# Mutating a nanobody against a DUF1476 protein

The target is a DUF1476 domain-containing protein from Alphaproteobacteria.

Target sequence: MSTFDDRESAYENKFVHDEELRFKATARRNKLLGIWASEKLGFSGEKVDEYAKAVVVSDFEEPGDEDVIRKVMADLNAANTNVSETELREKLVALMGEAIQQIESGSK

Starting nanobody, numbered sequentially: EVQLVESGGGLVQPGRSLTLSCAASGFTIIGYVMGWYRQAPGKQRELVAAILDPFITYADSVKGRFTISRDNAKNSIYLQMNSLRPEDTALYYCAALSFDTMDLYWGQGTQVTVSS

All structures and binding effects here are computed estimates, and none has been tested at the bench.

## 1. F99Y+L104Y

In the nanobody's CDR3 loop, F99 lies against target K31, A52, K53 and V56, its backbone hydrogen-bonded to K31. L104, in the same loop, touches target E20, F23 and K24.

With tyrosine at both positions, predicted binding is about the same, so the starting design remains the incumbent. Y99 loses target V56, Y104 trades E20 for A27, and some packing appears elsewhere. These shifts may roughly cancel.

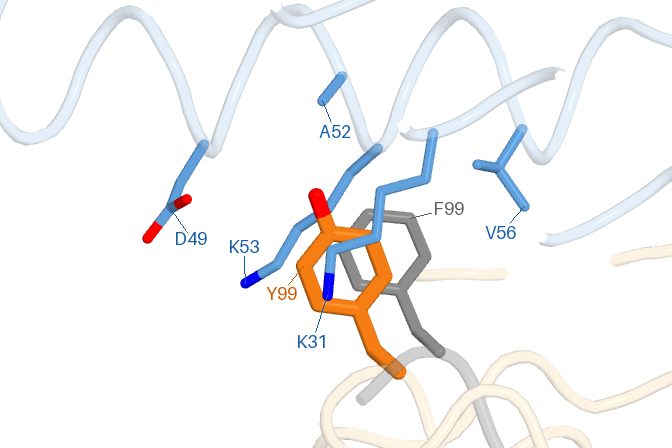
F99Y beside target K31, A52, K53 and V56, with the old side chain gray, the new one orange and the target blue. Throughout, dashed lines are the polar contacts of just the one model drawn; some don't hold up in repeat predictions, and the text doesn't count them.

## 2. D103G+L104I

Nanobody D103 only grazes target K24, while L104 rests on E20, F23 and K24.

This mutant is predicted to bind more weakly and is dropped. I104 keeps only target F23, and the nanobody's W106 loses its contact with that ring. Isoleucine's branching may fit poorly, or glycine may loosen the loop.

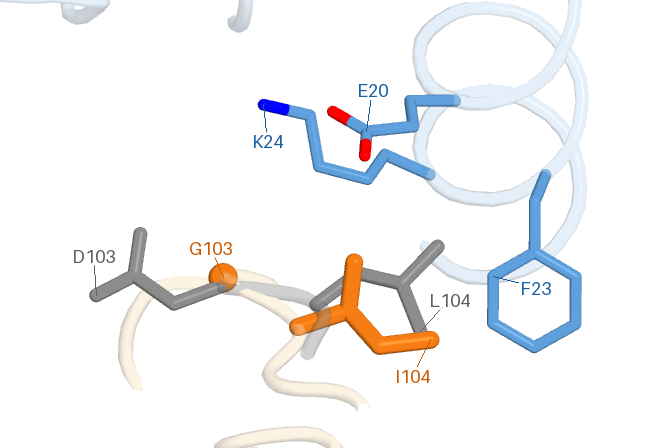
L104I and D103G near target E20, F23 and K24.

## 3. F55L+M102F

F55 in CDR2 covers target K53, A54 and V57, and M102 in CDR3 meets target A27, R28 and K31.

The pair is predicted to bind more tightly and becomes the incumbent. Both positions keep their partners, and nanobody D100 gains a salt bridge to target K31. A rigid ring at 102 may suit the alanine and the hydrocarbon stems of arginine and lysine, though neither mutation can be credited alone.

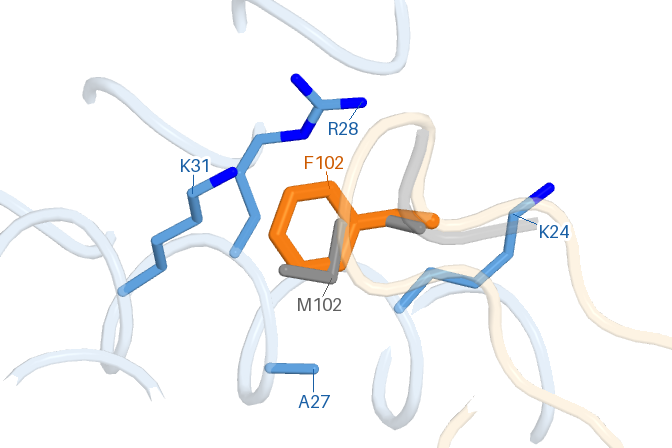
M102F with target K24, A27, R28 and K31.

## 4. L97D+F99Y

In the incumbent's CDR3, L97 touches target F23, and F99 sits between target K31 and the helix carrying A52, K53 and V56.

Predicted binding is far weaker, and the mutant is discarded. It cannot be placed reliably on the target, so its contacts are unknown. Since mutant 1 tolerates Y99, the likelier culprit is aspartate, which puts a charge where leucine met an aromatic ring.

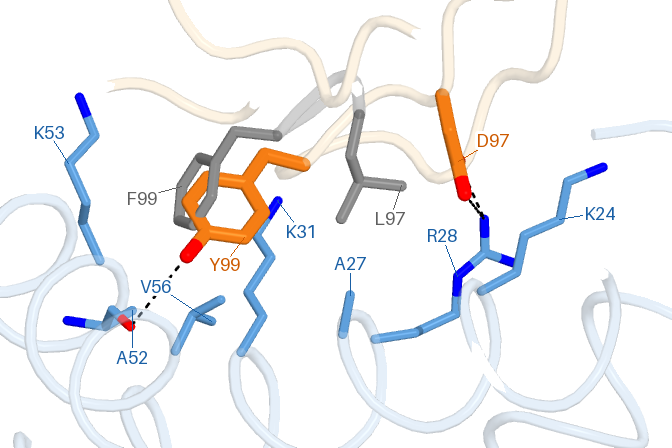
F99Y and L97D, with target residues including K24, A27, K31 and V56.

## 5. T101E+F102E

The backbone of CDR3's T101 hydrogen-bonds to target R28, and F102 lies across A27, R28 and K31.

The double glutamate is predicted to bind more weakly, so the incumbent stays. E101 takes over the ring's partners and forms salt bridges with target R28 and K31, while E102 makes a backbone hydrogen bond to K24. Nanobody D100 loses its salt bridge. The new charge pairs apparently fail to repay the lost ring and rearranged contacts.

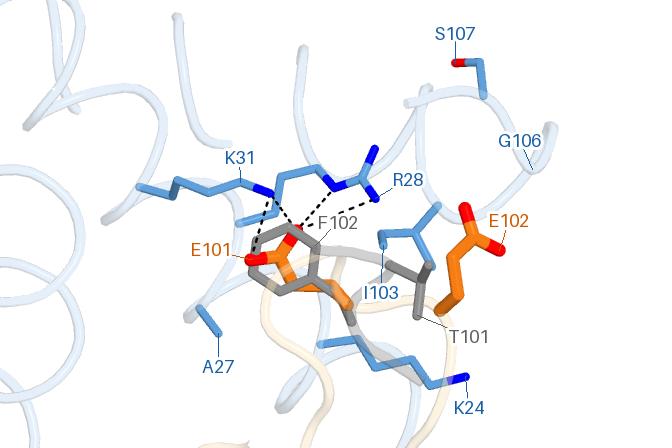
F102E and T101E near target K24, A27, R28 and K31.

## 6. Y58K

CDR2's Y58 makes only glancing contact with target E61.

With lysine here, the nanobody is predicted to bind more weakly, and tyrosine is retained. K58 remains at the fringe and forms no salt bridge with the glutamate. The contacts do not explain the loss.

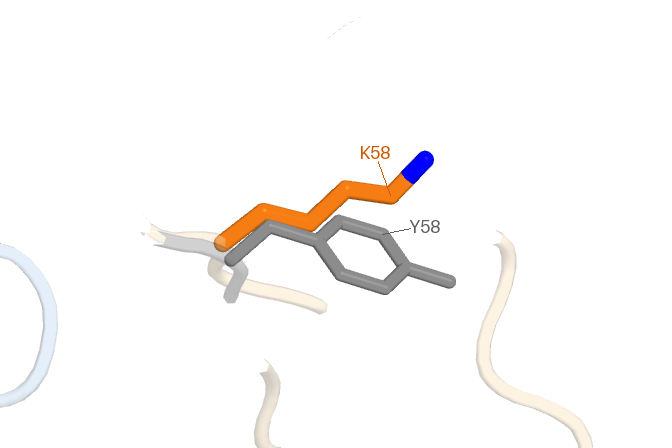
Y58K, with no target residue close enough to be drawn.

## 7. I30T+F99Y

I30 in CDR1 has no consistent target contact, whereas F99 touches target K31, A52, K53 and V56.

Predicted binding hardly moves, and neither mutation is kept. T30 also stays clear of the target. Y99 gives up target A52 but hydrogen-bonds to the K53 backbone, and nanobody D100 loses its salt bridge, so gains and losses may balance.

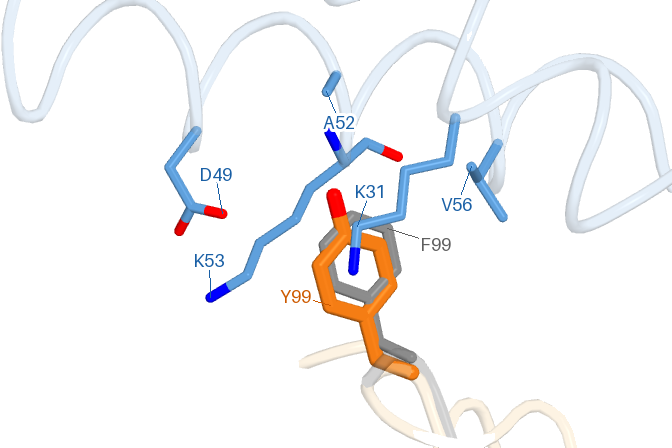
F99Y among target K31, D49, A52, K53 and V56.

## 8. F102W

This mutation enlarges the CDR3 ring that rests on target A27, R28 and K31.

The mutant is predicted to bind far more weakly, and F102 stays. Tryptophan reaches the same residues, but the D100 salt bridge disappears and nanobody D60 sits near the like-charged target E61. The extra bulk may shift how the nanobody docks.

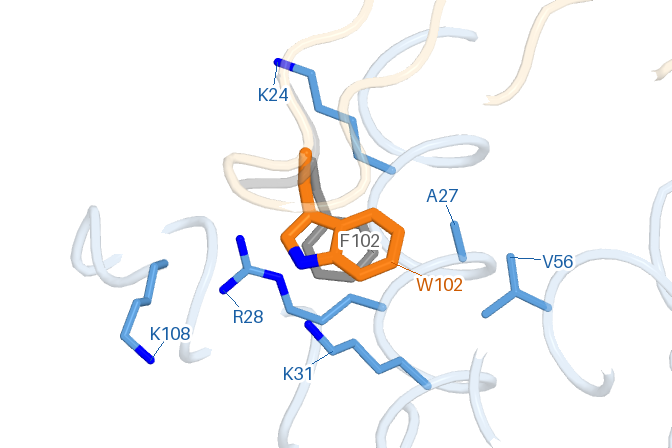
F102W beside target K24, A27, R28 and K31.

## 9. L104W

Nanobody L104 fits against E20, F23 and K24 on a target helix.

Tryptophan makes predicted binding much weaker and is rejected. It touches target F23 and F60 and hydrogen-bonds to the F23 backbone, but leaves E20 and K24. Nanobody D103 gains a salt bridge to K24, while D100 loses its own and T57 parts from target V57. The large ring probably cannot fit without disturbing the wider interface.

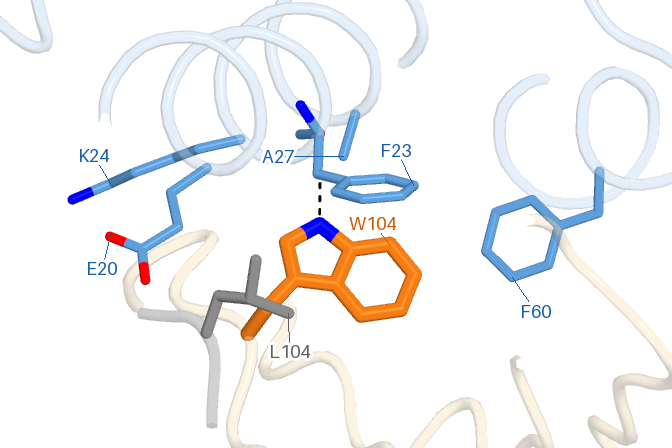
L104W with target E20, F23, K24, A27 and F60.

## 10. F99Y

Here the only change is a hydroxyl on nanobody F99, the ring that meets target K31, A52, K53 and V56.

The mutant is predicted to bind about as tightly as the incumbent, which stands. Y99 keeps the backbone bond to target K31, loses A52 and adds a hydrogen bond to the K53 backbone. Either ring seems able to supply the packing that matters.

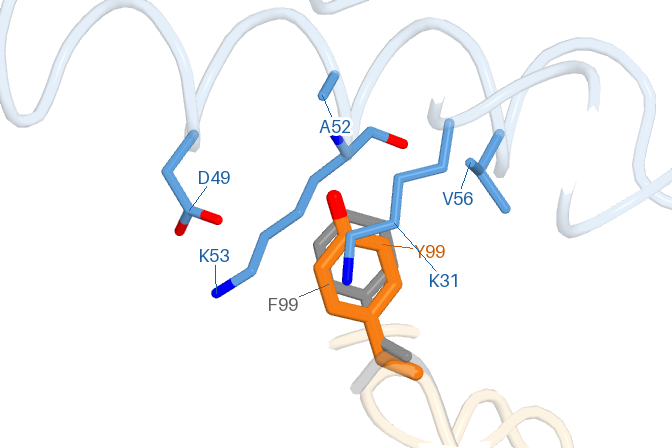
F99Y near target K31, D49, A52, K53 and V56.

## 11. A50I+F99D

CDR2's small A50 sits against target F60, and F99 spans target K31, A52, K53 and V56.

This combination is predicted to bind far more weakly and is set aside. I50 has no lasting target contact, and D99 retains only its backbone bond to K31. Nanobody T57 and D100 lose contacts too. Isoleucine may be too bulky, aspartate too short and polar, or both.

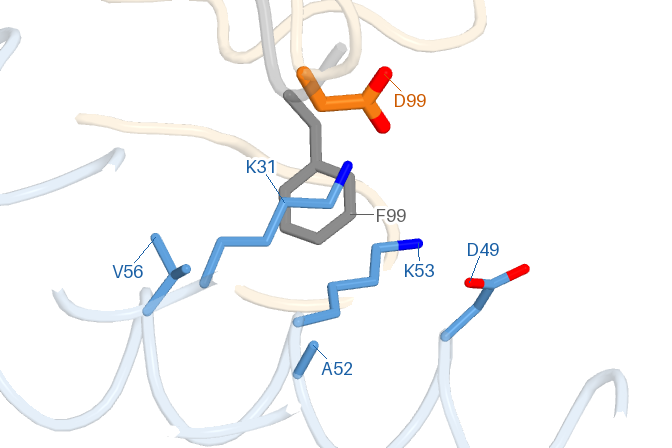
F99D with target K31, D49, A52, K53 and V56.

## 12. F99E

Glutamate now replaces nanobody F99, whose partners include the positively charged target K31 and K53.

Predicted binding falls sharply, so F99 remains. No dependable bound arrangement emerges. Alongside the neutral F99Y result, this suggests that the site favors a ring against the lysine stems, and that an opposite charge is a poor substitute.

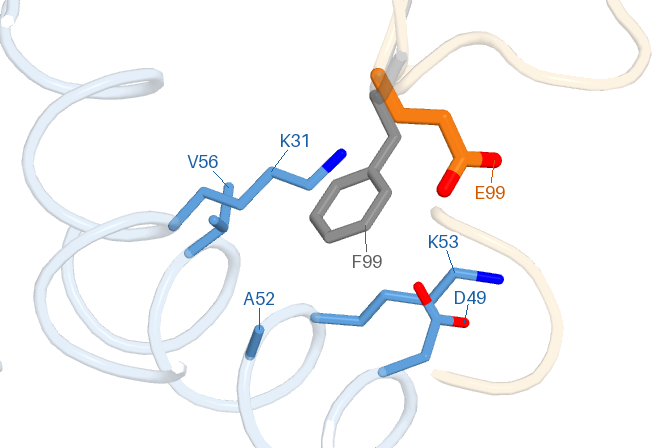
F99E with target K31, D49, A52, K53 and V56.

## 13. L55N

L55, carried in CDR2 since mutant 3, touches target K53, A54 and V57.

With asparagine, the nanobody is predicted to bind more tightly, making this the new incumbent. N55 keeps target A54 and V57, loses K53 and shows no new hydrogen bond. The contacts leave the gain unexplained, although a small polar residue might be more comfortable if the position is partly exposed to water.

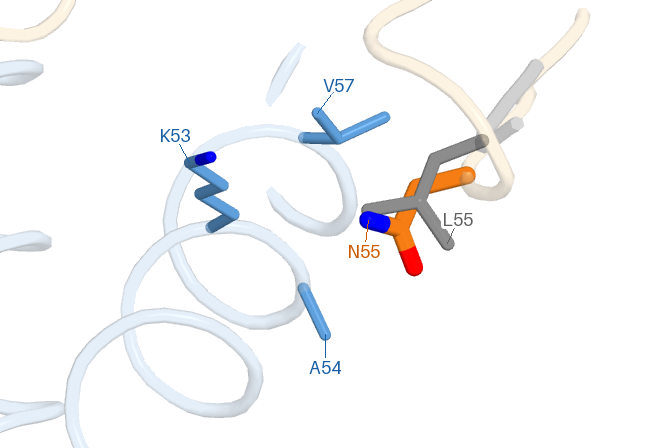
L55N beside target K53, A54 and V57.

## 14. T57V

The nanobody's T57, in CDR2, leans on the target's V57.

Predicted binding is essentially unchanged, and threonine stays. The new valine touches the same target residue. The two side chains have similar shapes, so the hydroxyl probably matters little.

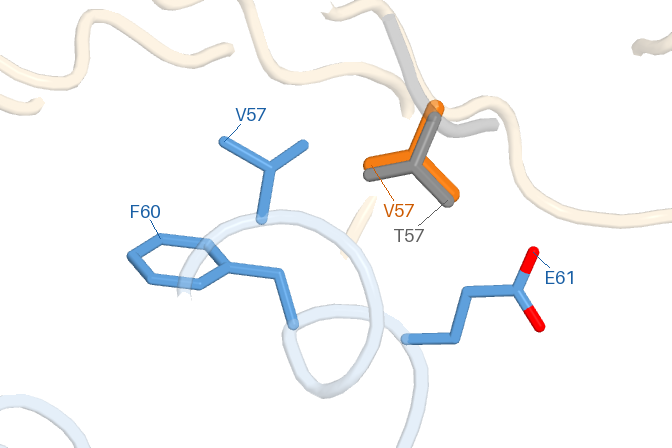
Nanobody T57V near target V57, F60 and E61.

## 15. L97M

In this incumbent, CDR3's L97 only brushes target F23, A27 and F60.

The mutant is predicted to bind about equally well and is not adopted. Methionine settles against target F23, K24 and A27, while nanobody L47 loses touch with target E61. The cost of ordering a flexible side chain may offset the added packing.

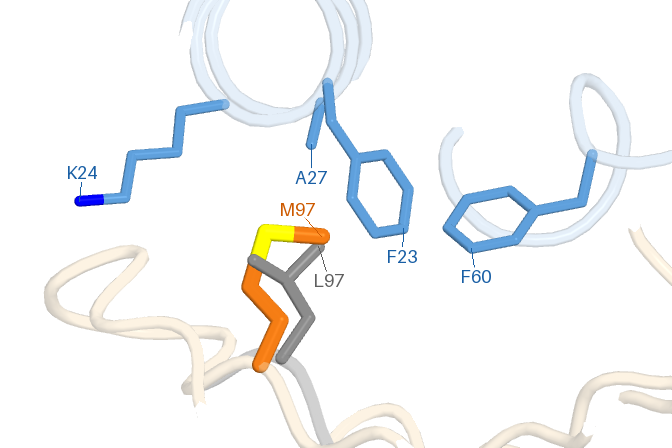
L97M with target F23, K24, A27 and F60.

## 16. N55D+D100M

Nanobody N55 touches target A54 and V57, and D100 forms the salt bridge with target K31.

The pair is predicted to bind more weakly, leaving the incumbent in place. D55 keeps both partners, but M100 scarcely reaches K31. The lost salt bridge is a plausible cause, though the new charge at 55 could contribute.

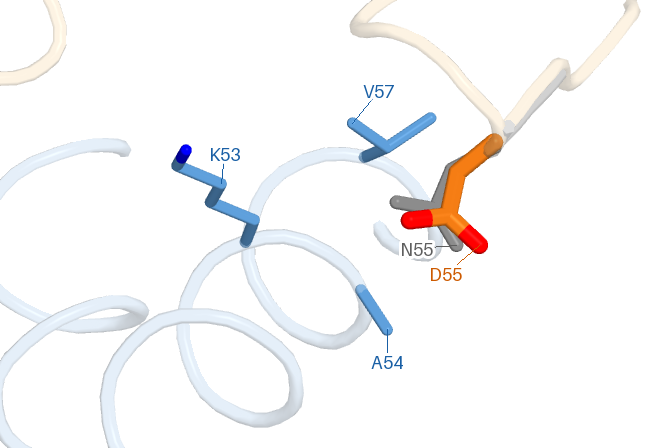
N55D beside target K53, A54 and V57.

## What this target wants

The best design is mutant 13, which carries F55N+M102F relative to the start and is predicted to bind far more tightly than it. Confidence in its modeled interface is moderate.

Final sequence: EVQLVESGGGLVQPGRSLTLSCAASGFTIIGYVMGWYRQAPGKQRELVAAILDPNITYADSVKGRFTISRDNAKNSIYLQMNSLRPEDTALYYCAALSFDTFDLYWGQGTQVTVSS

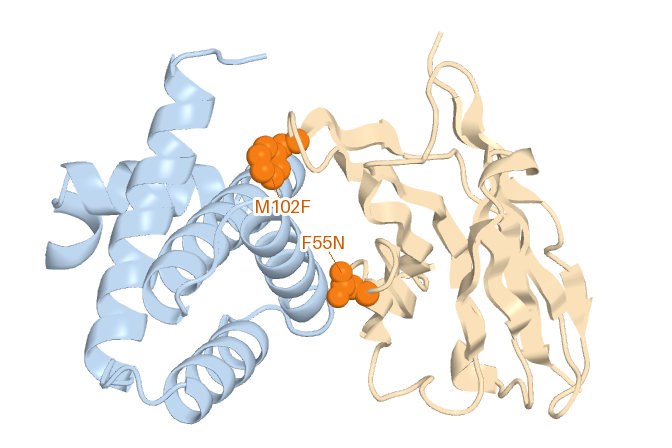
The final complex, with the target pale blue, the nanobody pale orange and the F55N and M102F side chains as orange spheres.

The predictions favor well-sized hydrophobic side chains in CDR3. Position 99 takes phenylalanine or tyrosine against target K31, K53 and V56. The best design has phenylalanine at 102 across target A27, R28 and K31, leucine at 104 against E20, F23 and K24, and aspartate at 100 paired with K31.

In CDR2, they favor asparagine over leucine at 55 and accept threonine or valine at 57, with L52 lying on target K53 and V57. Nanobody V33, L47 and A50 surround target F60, while Y37 and W106 meet target F23, although none of these is mutated alone.

The predictions argue against tryptophan at 102 or 104, lysine at 58, and probably aspartate at 97. They also disfavor trading the rings at 99 and 102 for acids: despite the nearby lysines and arginine, every mutant that does so is predicted to bind more weakly.